# Editing a nanobody against ribosomal protein uL6

The target is large ribosomal subunit protein uL6 from Mollicutes.

Target sequence: MSRIGKRIIALPEGVSANMNGNTITVTGKLGTLSLDKNPVIKVNILENQITVENTNTEKRNNKKSSSLHGTTNANISNLVTGVSKGYKKEMKIIGVGYKTKLVGNALELSLGFSHPVKFEIPEGIKIEVKKPTEFSVSGIDKVLVGNTAAKIRDFKKPEPYGGKGIRYTDEKVLRKAGKQAQ

Starting nanobody, numbered sequentially along the chain: QVQLVETGGGLVQTGGSLRLSCKASGRTFSLKAMGWFRQAPGKERDFVAKIRWLTGFRTYADSVKGRFTISRDNASNMVYLLMNNLKPEDTAVYYCAATDDFLSRGRRESDVDYWGQGTQVTVSS

Predicted structure:
């Protein structure tokens, strides 16, 4: 039994959930998402909450079913948050001359390479550029937001010496001893 | 490698409904999204609808919003397209499509990694 799996998932005002077979569909003001669950995990939908039960009875499957119990609870909770509040990653770029701008359906990044990097924005993702060095990645699908932000960061990971690169605003980037600021 | 097989095409009257099905087989664990394109005679394949495999995020072409519904059954590796209020301009060969690329917009032919053989939908006056 997972401690995470035992949590009660509250449904905020305006969020509803529906079960069809092993598919949980969650609808809120920002959209609709769904998740397919393993049959060993039972999901109970009440008027204002969702609970998740591990129905495994075979001892040899305890570790796997306990992991699924916690993961399923977390994933459903993420859907509820996504369709009600959404997900956002704030990002910034450190480096002389580094900048970003929006061009059509793409984020264009100047990162000191011979050509700008052009990143096509996935459907379901909104990118806002507040300053040439500060932008956000948002959407209702937590995994899509996370993967999109990670892909963008991957174009120029932070350096250990000068700290140059693309990072999350709240990310700590360790610098090695003896390094001078760039 | 993934194989996609469509069924459910046919002849239907204007205002009618049809449900297309697509079964995926093979190495389906790599799939990130599935959807439908259509090709009218003499035209390029046009995007119709897409559903992301993991979270069920759905995208529709403007021409079909409100009339078509995409859905899935991951346990059986099936994707469905329920087409309501069909019009003669919906007449086309409908292709099931799939991609391994989670970040792709998936609206262009070049974004698709796997295609089905197509099923004909004909909407008569």

All structures and outcomes here are computed predictions, untested by experiment.

## Arg52→Leu

Arg52→Leu, in CDR2, is predicted to impair binding relative to the starting design, which remains the parent. The arginine hydrogen-bonds to the backbone of target Glu123 and rests against Leu144. Leucine keeps the Leu144 contact but has no side-chain donor. The missing bond may contribute, though three packing contacts elsewhere also disappear.

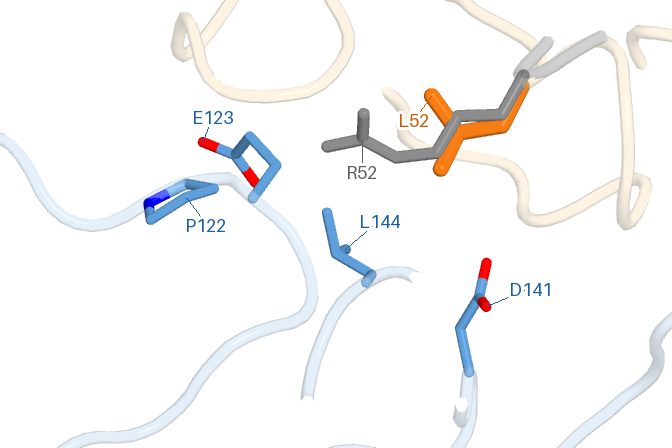
Arg52→Leu beside target Glu123 and Leu144, with the old side chain gray, the new one orange and target residues blue. These views use one predicted model apiece and draw its polar contacts as dashes; the discussion ignores those that don't recur across predictions.

## Thr59→Gln

The CDR2 edit Thr59→Gln is predicted to impair binding severely. Threonine lies against target Glu123, and the longer glutamine may not fit there. The variant cannot be placed reliably on the target, so that remains a guess.

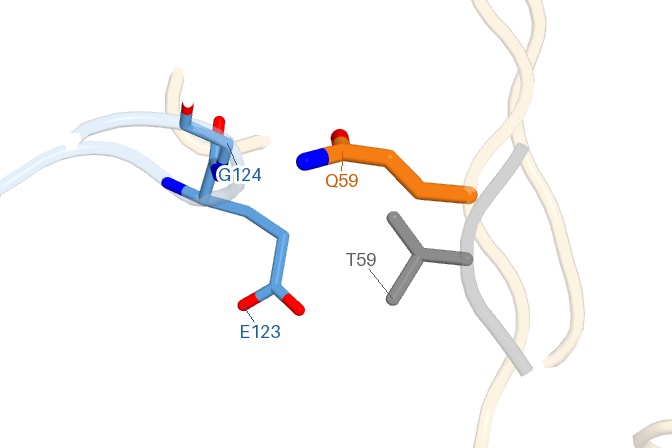
Thr59→Gln with target Glu123 and Gly124.

## Phe102→Leu

In CDR3, Phe102→Leu leaves predicted binding about the same and is not kept. Phenylalanine covers Val143, Leu144 and Asn147 on a target helix. Leucine retains the last two, suggesting that a smaller hydrophobic group can do much of the ring's work.

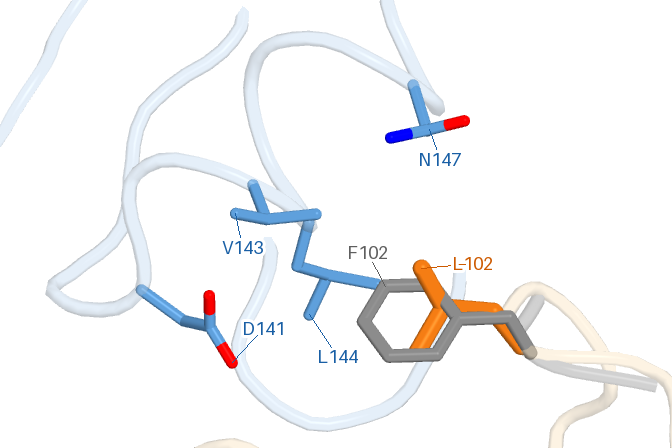
Phe102→Leu beside target Val143, Leu144 and Asn147.

## Arg52→Lys

Arg52→Lys is predicted to impair binding greatly. Lysine preserves the charge of the arginine that meets target Glu123 and Leu144, yet the variant finds no dependable binding orientation. Positive charge alone appears insufficient here.

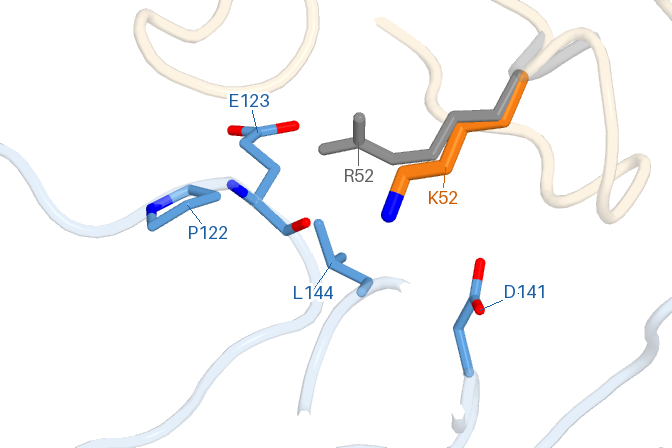
Arg52→Lys laid onto the parent's pose, near target Glu123 and Leu144.

## Thr55→Ser, Phe57→Tyr and Arg58→Ile

Together, the CDR2 edits Thr55→Ser, Phe57→Tyr and Arg58→Ile are predicted to improve binding, and this variant becomes the parent.

Ser55 keeps threonine's backbone-to-backbone hydrogen bond with target Ser34 and its hydrogen bond to Asp141. Tyr57, like phenylalanine, lies against target Leu33, Gly124 and Ile140. Arg58 only grazes target Thr32 and Ser34, and isoleucine makes no lasting contact. In the binder's framework, Arg72 gains a hydrogen bond to the backbone of target Ser34, while Asn74 loses one to target Asp36. The loop may sit more favorably, but no single edit can take the credit.

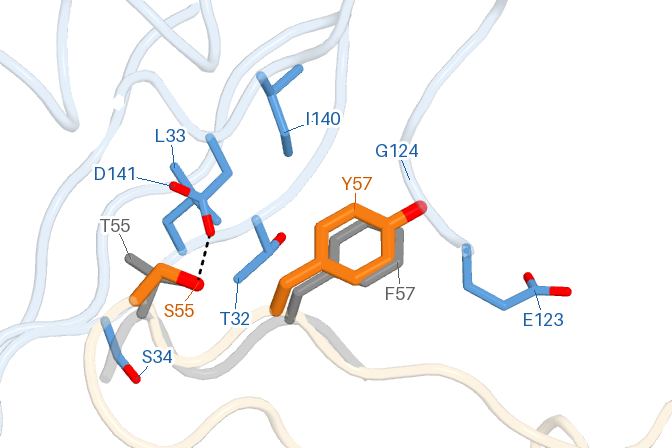
Thr55→Ser and Phe57→Tyr with target Leu33, Ser34, Gly124, Ile140 and Asp141.

## Arg105→Thr

Arg105→Thr, in CDR3, is predicted to impair binding. The arginine stretches across the target's Asn105 and its Glu120–Glu123 segment, hydrogen-bonding to the Ile121 backbone and forming a salt bridge with Glu123. Threonine touches only Glu120, probably lacking both the reach and the charge for this acidic patch.

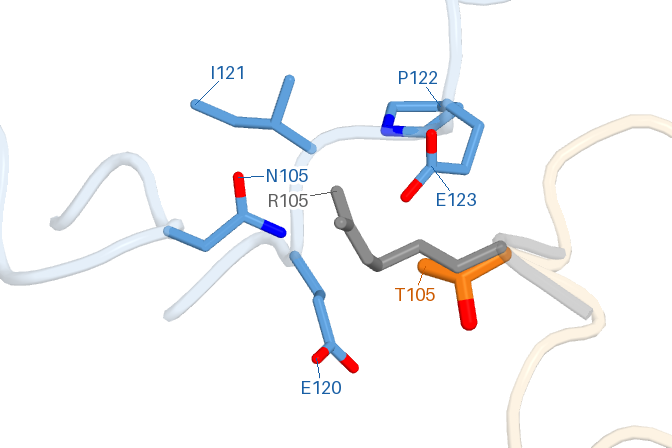
Arg105→Thr with target Asn105, Glu120, Ile121 and Glu123.

## Arg105→Tyr

The Arg105→Tyr edit is also predicted to impair binding. Tyrosine merely brushes target Glu123, replacing neither the salt bridge nor the backbone hydrogen bond, and binder Leu103 and Arg107 lose packing too. Bulk seems a poor substitute for the guanidinium group.

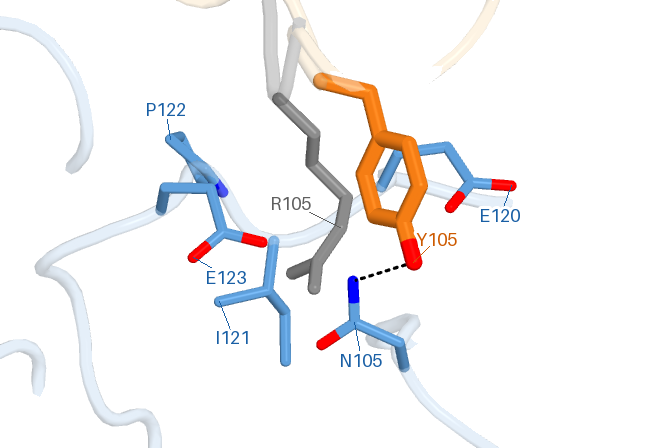
Arg105→Tyr beside target Glu120 through Glu123.

## Arg52→Ile, Leu54→Glu and Arg105→Lys

Combining Arg52→Ile, Leu54→Glu and Arg105→Lys is predicted to impair binding sharply. Two arginines that engage target Glu123 are replaced, and an acid appears where leucine skims target Ser34. With no trustworthy model of the complex and three simultaneous edits, the loss cannot be assigned to any one.

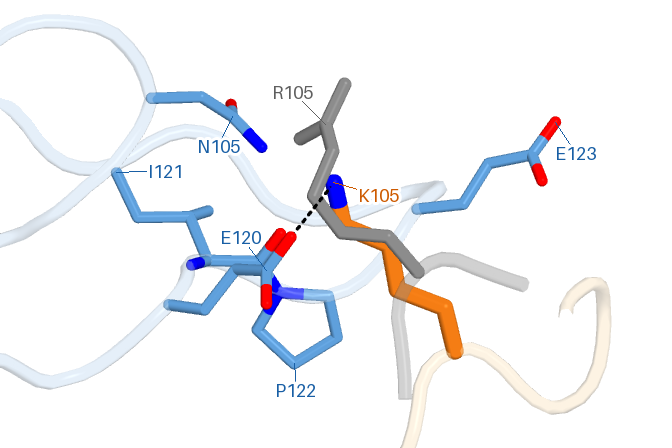
Arg105→Lys with target Glu120, Ile121 and Glu123.

## Tyr57→Arg

Tyr57→Arg is predicted to impair binding by a wide margin, leaving the nanobody's placement uncertain. In the parent, the ring covers target Leu33, Gly124 and Ile140. That largely nonpolar surface accepts phenylalanine or tyrosine and probably offers little compensation for burying a charge.

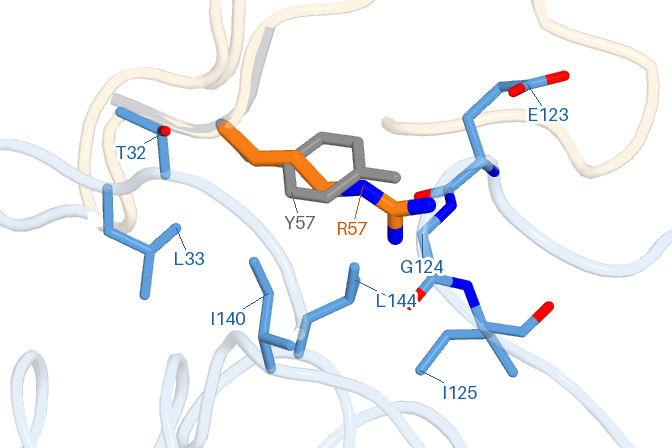
Tyr57→Arg laid onto the parent's pose, near target Leu33, Gly124 and Ile140.

## Leu54→Tyr, Ser55→Gln and Gly56→Arg

The adjacent edits Leu54→Tyr, Ser55→Gln and Gly56→Arg are predicted to impair binding heavily. In the parent, Ser55 bonds to target Ser34 and Asp141, while its two neighbors lightly touch the strand carrying Ser34. Three larger side chains could crowd that close approach, but the variant's position is too uncertain to tell.

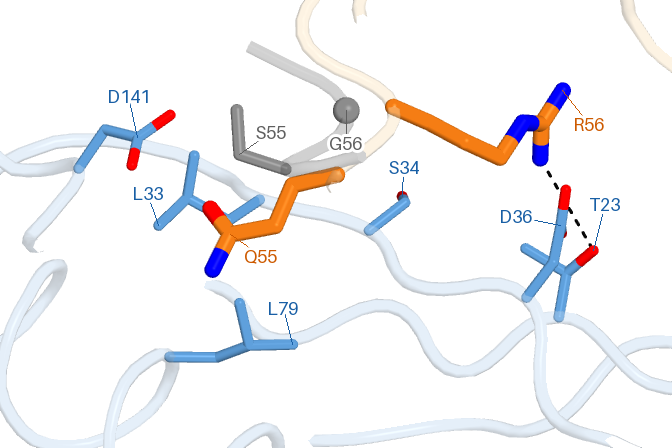
Ser55→Gln and Gly56→Arg with target Leu33, Ser34, Asp36 and Asp141.

## Arg52→Tyr

Back at position 52, Arg52→Tyr is predicted to impair binding. Tyrosine reproduces both the hydrogen bond to the target's Glu123 backbone and the packing against Leu144, so the contacts do not explain the result.

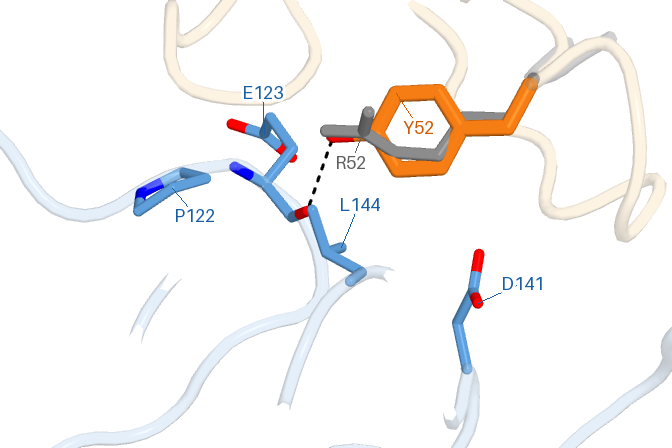
Arg52→Tyr beside target Glu123 and Leu144.

## Phe102→Tyr

Predicted binding is essentially unchanged by Phe102→Tyr, and the parent stays. Tyrosine keeps target Val143 and Leu144, gives up Asn147 and gains a hydrogen bond to Asp141. The gain and loss may roughly cancel.

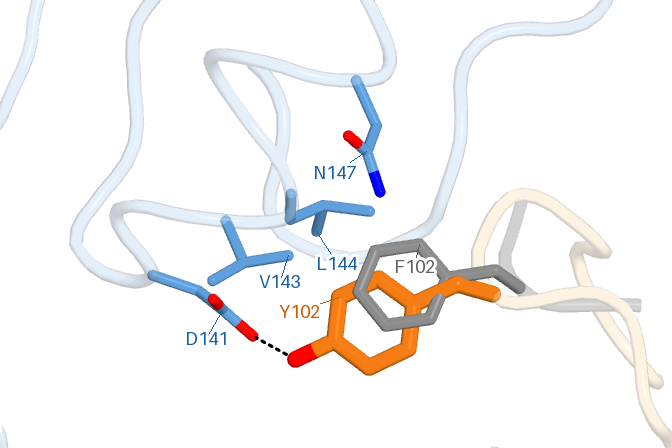
Phe102→Tyr with target Asp141, Val143, Leu144 and Asn147.

## Arg105→Leu

Arg105→Leu is predicted to impair binding. Leucine makes only glancing contact with target Ile121 and Glu123, and binder Arg108 loses its salt bridge to target Glu120. As with threonine and tyrosine, the likely cost is the loss of arginine's hydrogen bond and ion pair.

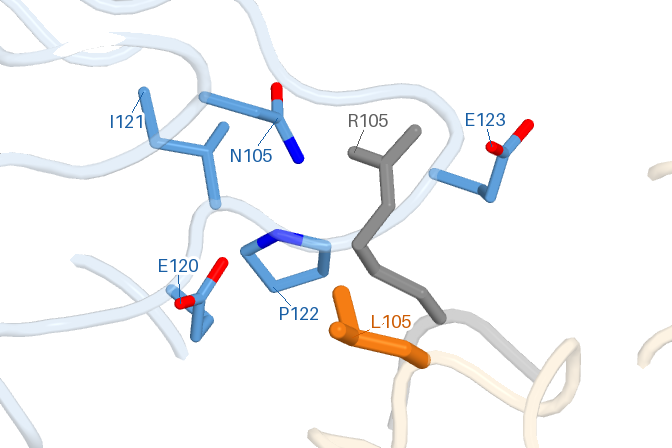
Arg105→Leu near target Glu120, Ile121 and Glu123.

## Phe102→Leu on the current parent

This time Phe102→Leu is predicted to improve binding, and it is carried forward. Leucine contacts target Val143, Leu144 and Asn147, just as phenylalanine does. In the starting background it misses Val143, so the three CDR2 edits may help it seat on the helix. The contacts alone do not show why it beats the ring.

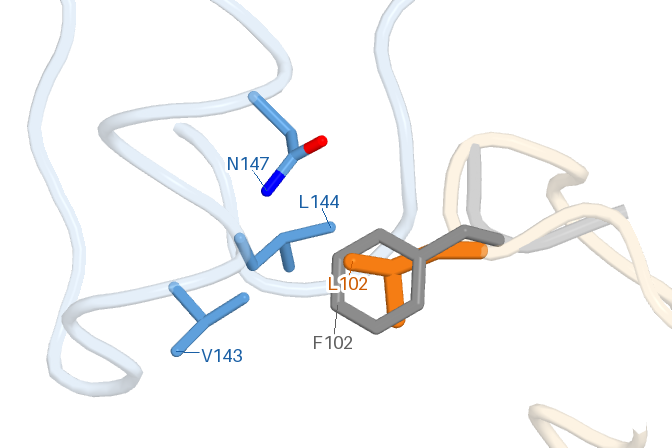
Phe102→Leu with target Val143, Leu144 and Asn147.

## Arg52→Leu on the current parent

With Ser55, Tyr57, Ile58 and Leu102 in the binder, Arg52→Leu is predicted to improve binding and joins the parent. Leucine forfeits the hydrogen bond to target Glu123 and only just reaches Asp141 and Leu144, so no added bond accounts for the gain. The same edit is unfavorable in the starting design, which suggests that the intervening edits change what this position needs.

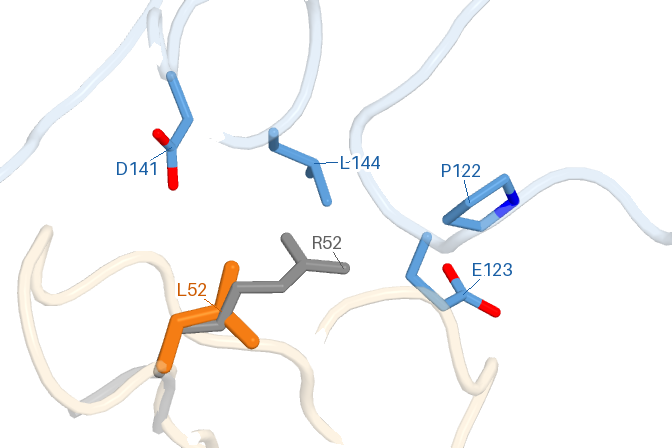
Arg52→Leu near target Glu123, Asp141 and Leu144.

## Ala33→Ile

The CDR1 edit Ala33→Ile makes no appreciable difference to predicted binding and is dropped. Neither side chain consistently meets the target. Elsewhere, binder Lys50 and Arg107 gain contacts with target Glu123 while binder Thr59 loses its own, and binder Leu102 leaves target Val143. These indirect shifts may offset one another.

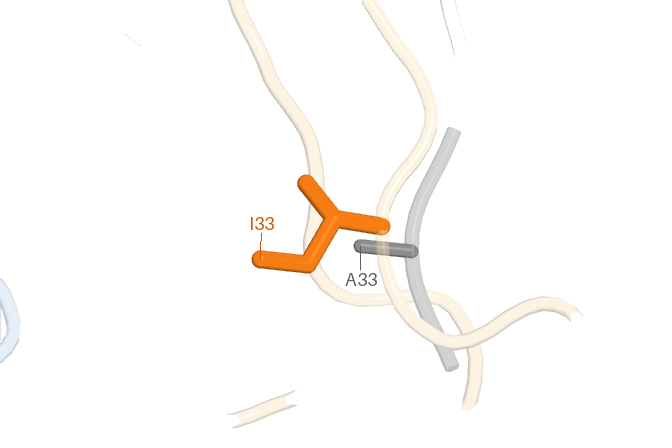
Ala33→Ile, with no target residue close enough to draw.

## Leu102→Asp

Leu102→Asp is predicted to impair binding. Leucine's contacts with target Val143, Leu144 and Asn147 vanish, and aspartate forms no stable replacement. A short, charged side chain probably prefers water to this mostly hydrophobic helix face.

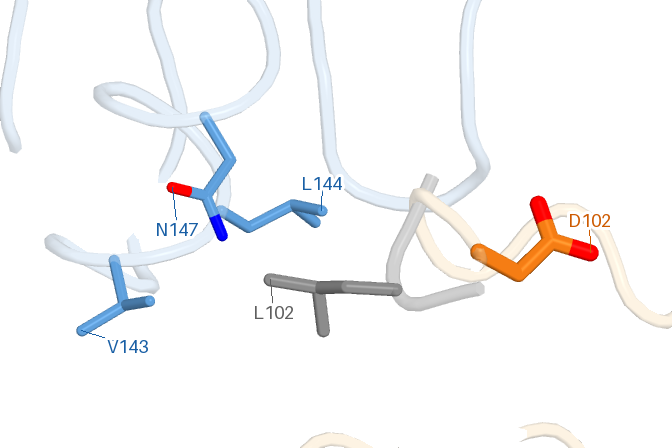
Leu102→Asp beside target Val143, Leu144 and Asn147.

## The final design and what the target favors

The best design carries Arg52→Leu, Thr55→Ser, Phe57→Tyr, Arg58→Ile and Phe102→Leu. Together these are predicted to improve binding greatly over the start, with a confidently modelled interface.

Final sequence: QVQLVETGGGLVQTGGSLRLSCKASGRTFSLKAMGWFRQAPGKERDFVAKILWLSGYITYADSVKGRFTISRDNASNMVYLLMNNLKPEDTAVYYCAATDDLLSRGRRESDVDYWGQGTQVTVSS

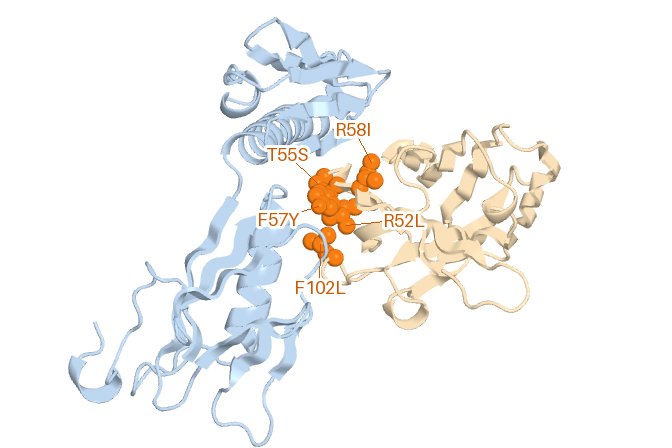
The final complex, with the target pale blue, the binder pale orange and side chains that differ from the start as orange spheres.

In CDR2, the predictions favor a small hydroxyl-bearing residue at 55 to bond with target Ser34 and Asp141, an aromatic ring at 57 over target Leu33, Gly124 and Ile140, and threonine at 59 against target Glu123. Framework Arg72 and Asn74 extend the hydrogen bonding along the target strand at Ser34 and Asp36.

In CDR3, they favor hydrophobic side chains against the target helix, with leucine best at 102 in the edited background and the unedited Leu103 alongside. Arginine is preferred at 105, where it joins binder Arg107 and Arg108 in pairing with the target's Glu120 and Glu123.

The predictions argue against arginine at 57, glutamine at 59, aspartate at 102, uncharged replacements at 105 and enlarging 54–56 together. At binder position 52, lysine and tyrosine fare poorly, and leucine is favored only once the other retained edits are present, so a rejected edit can deserve another try when its surroundings change.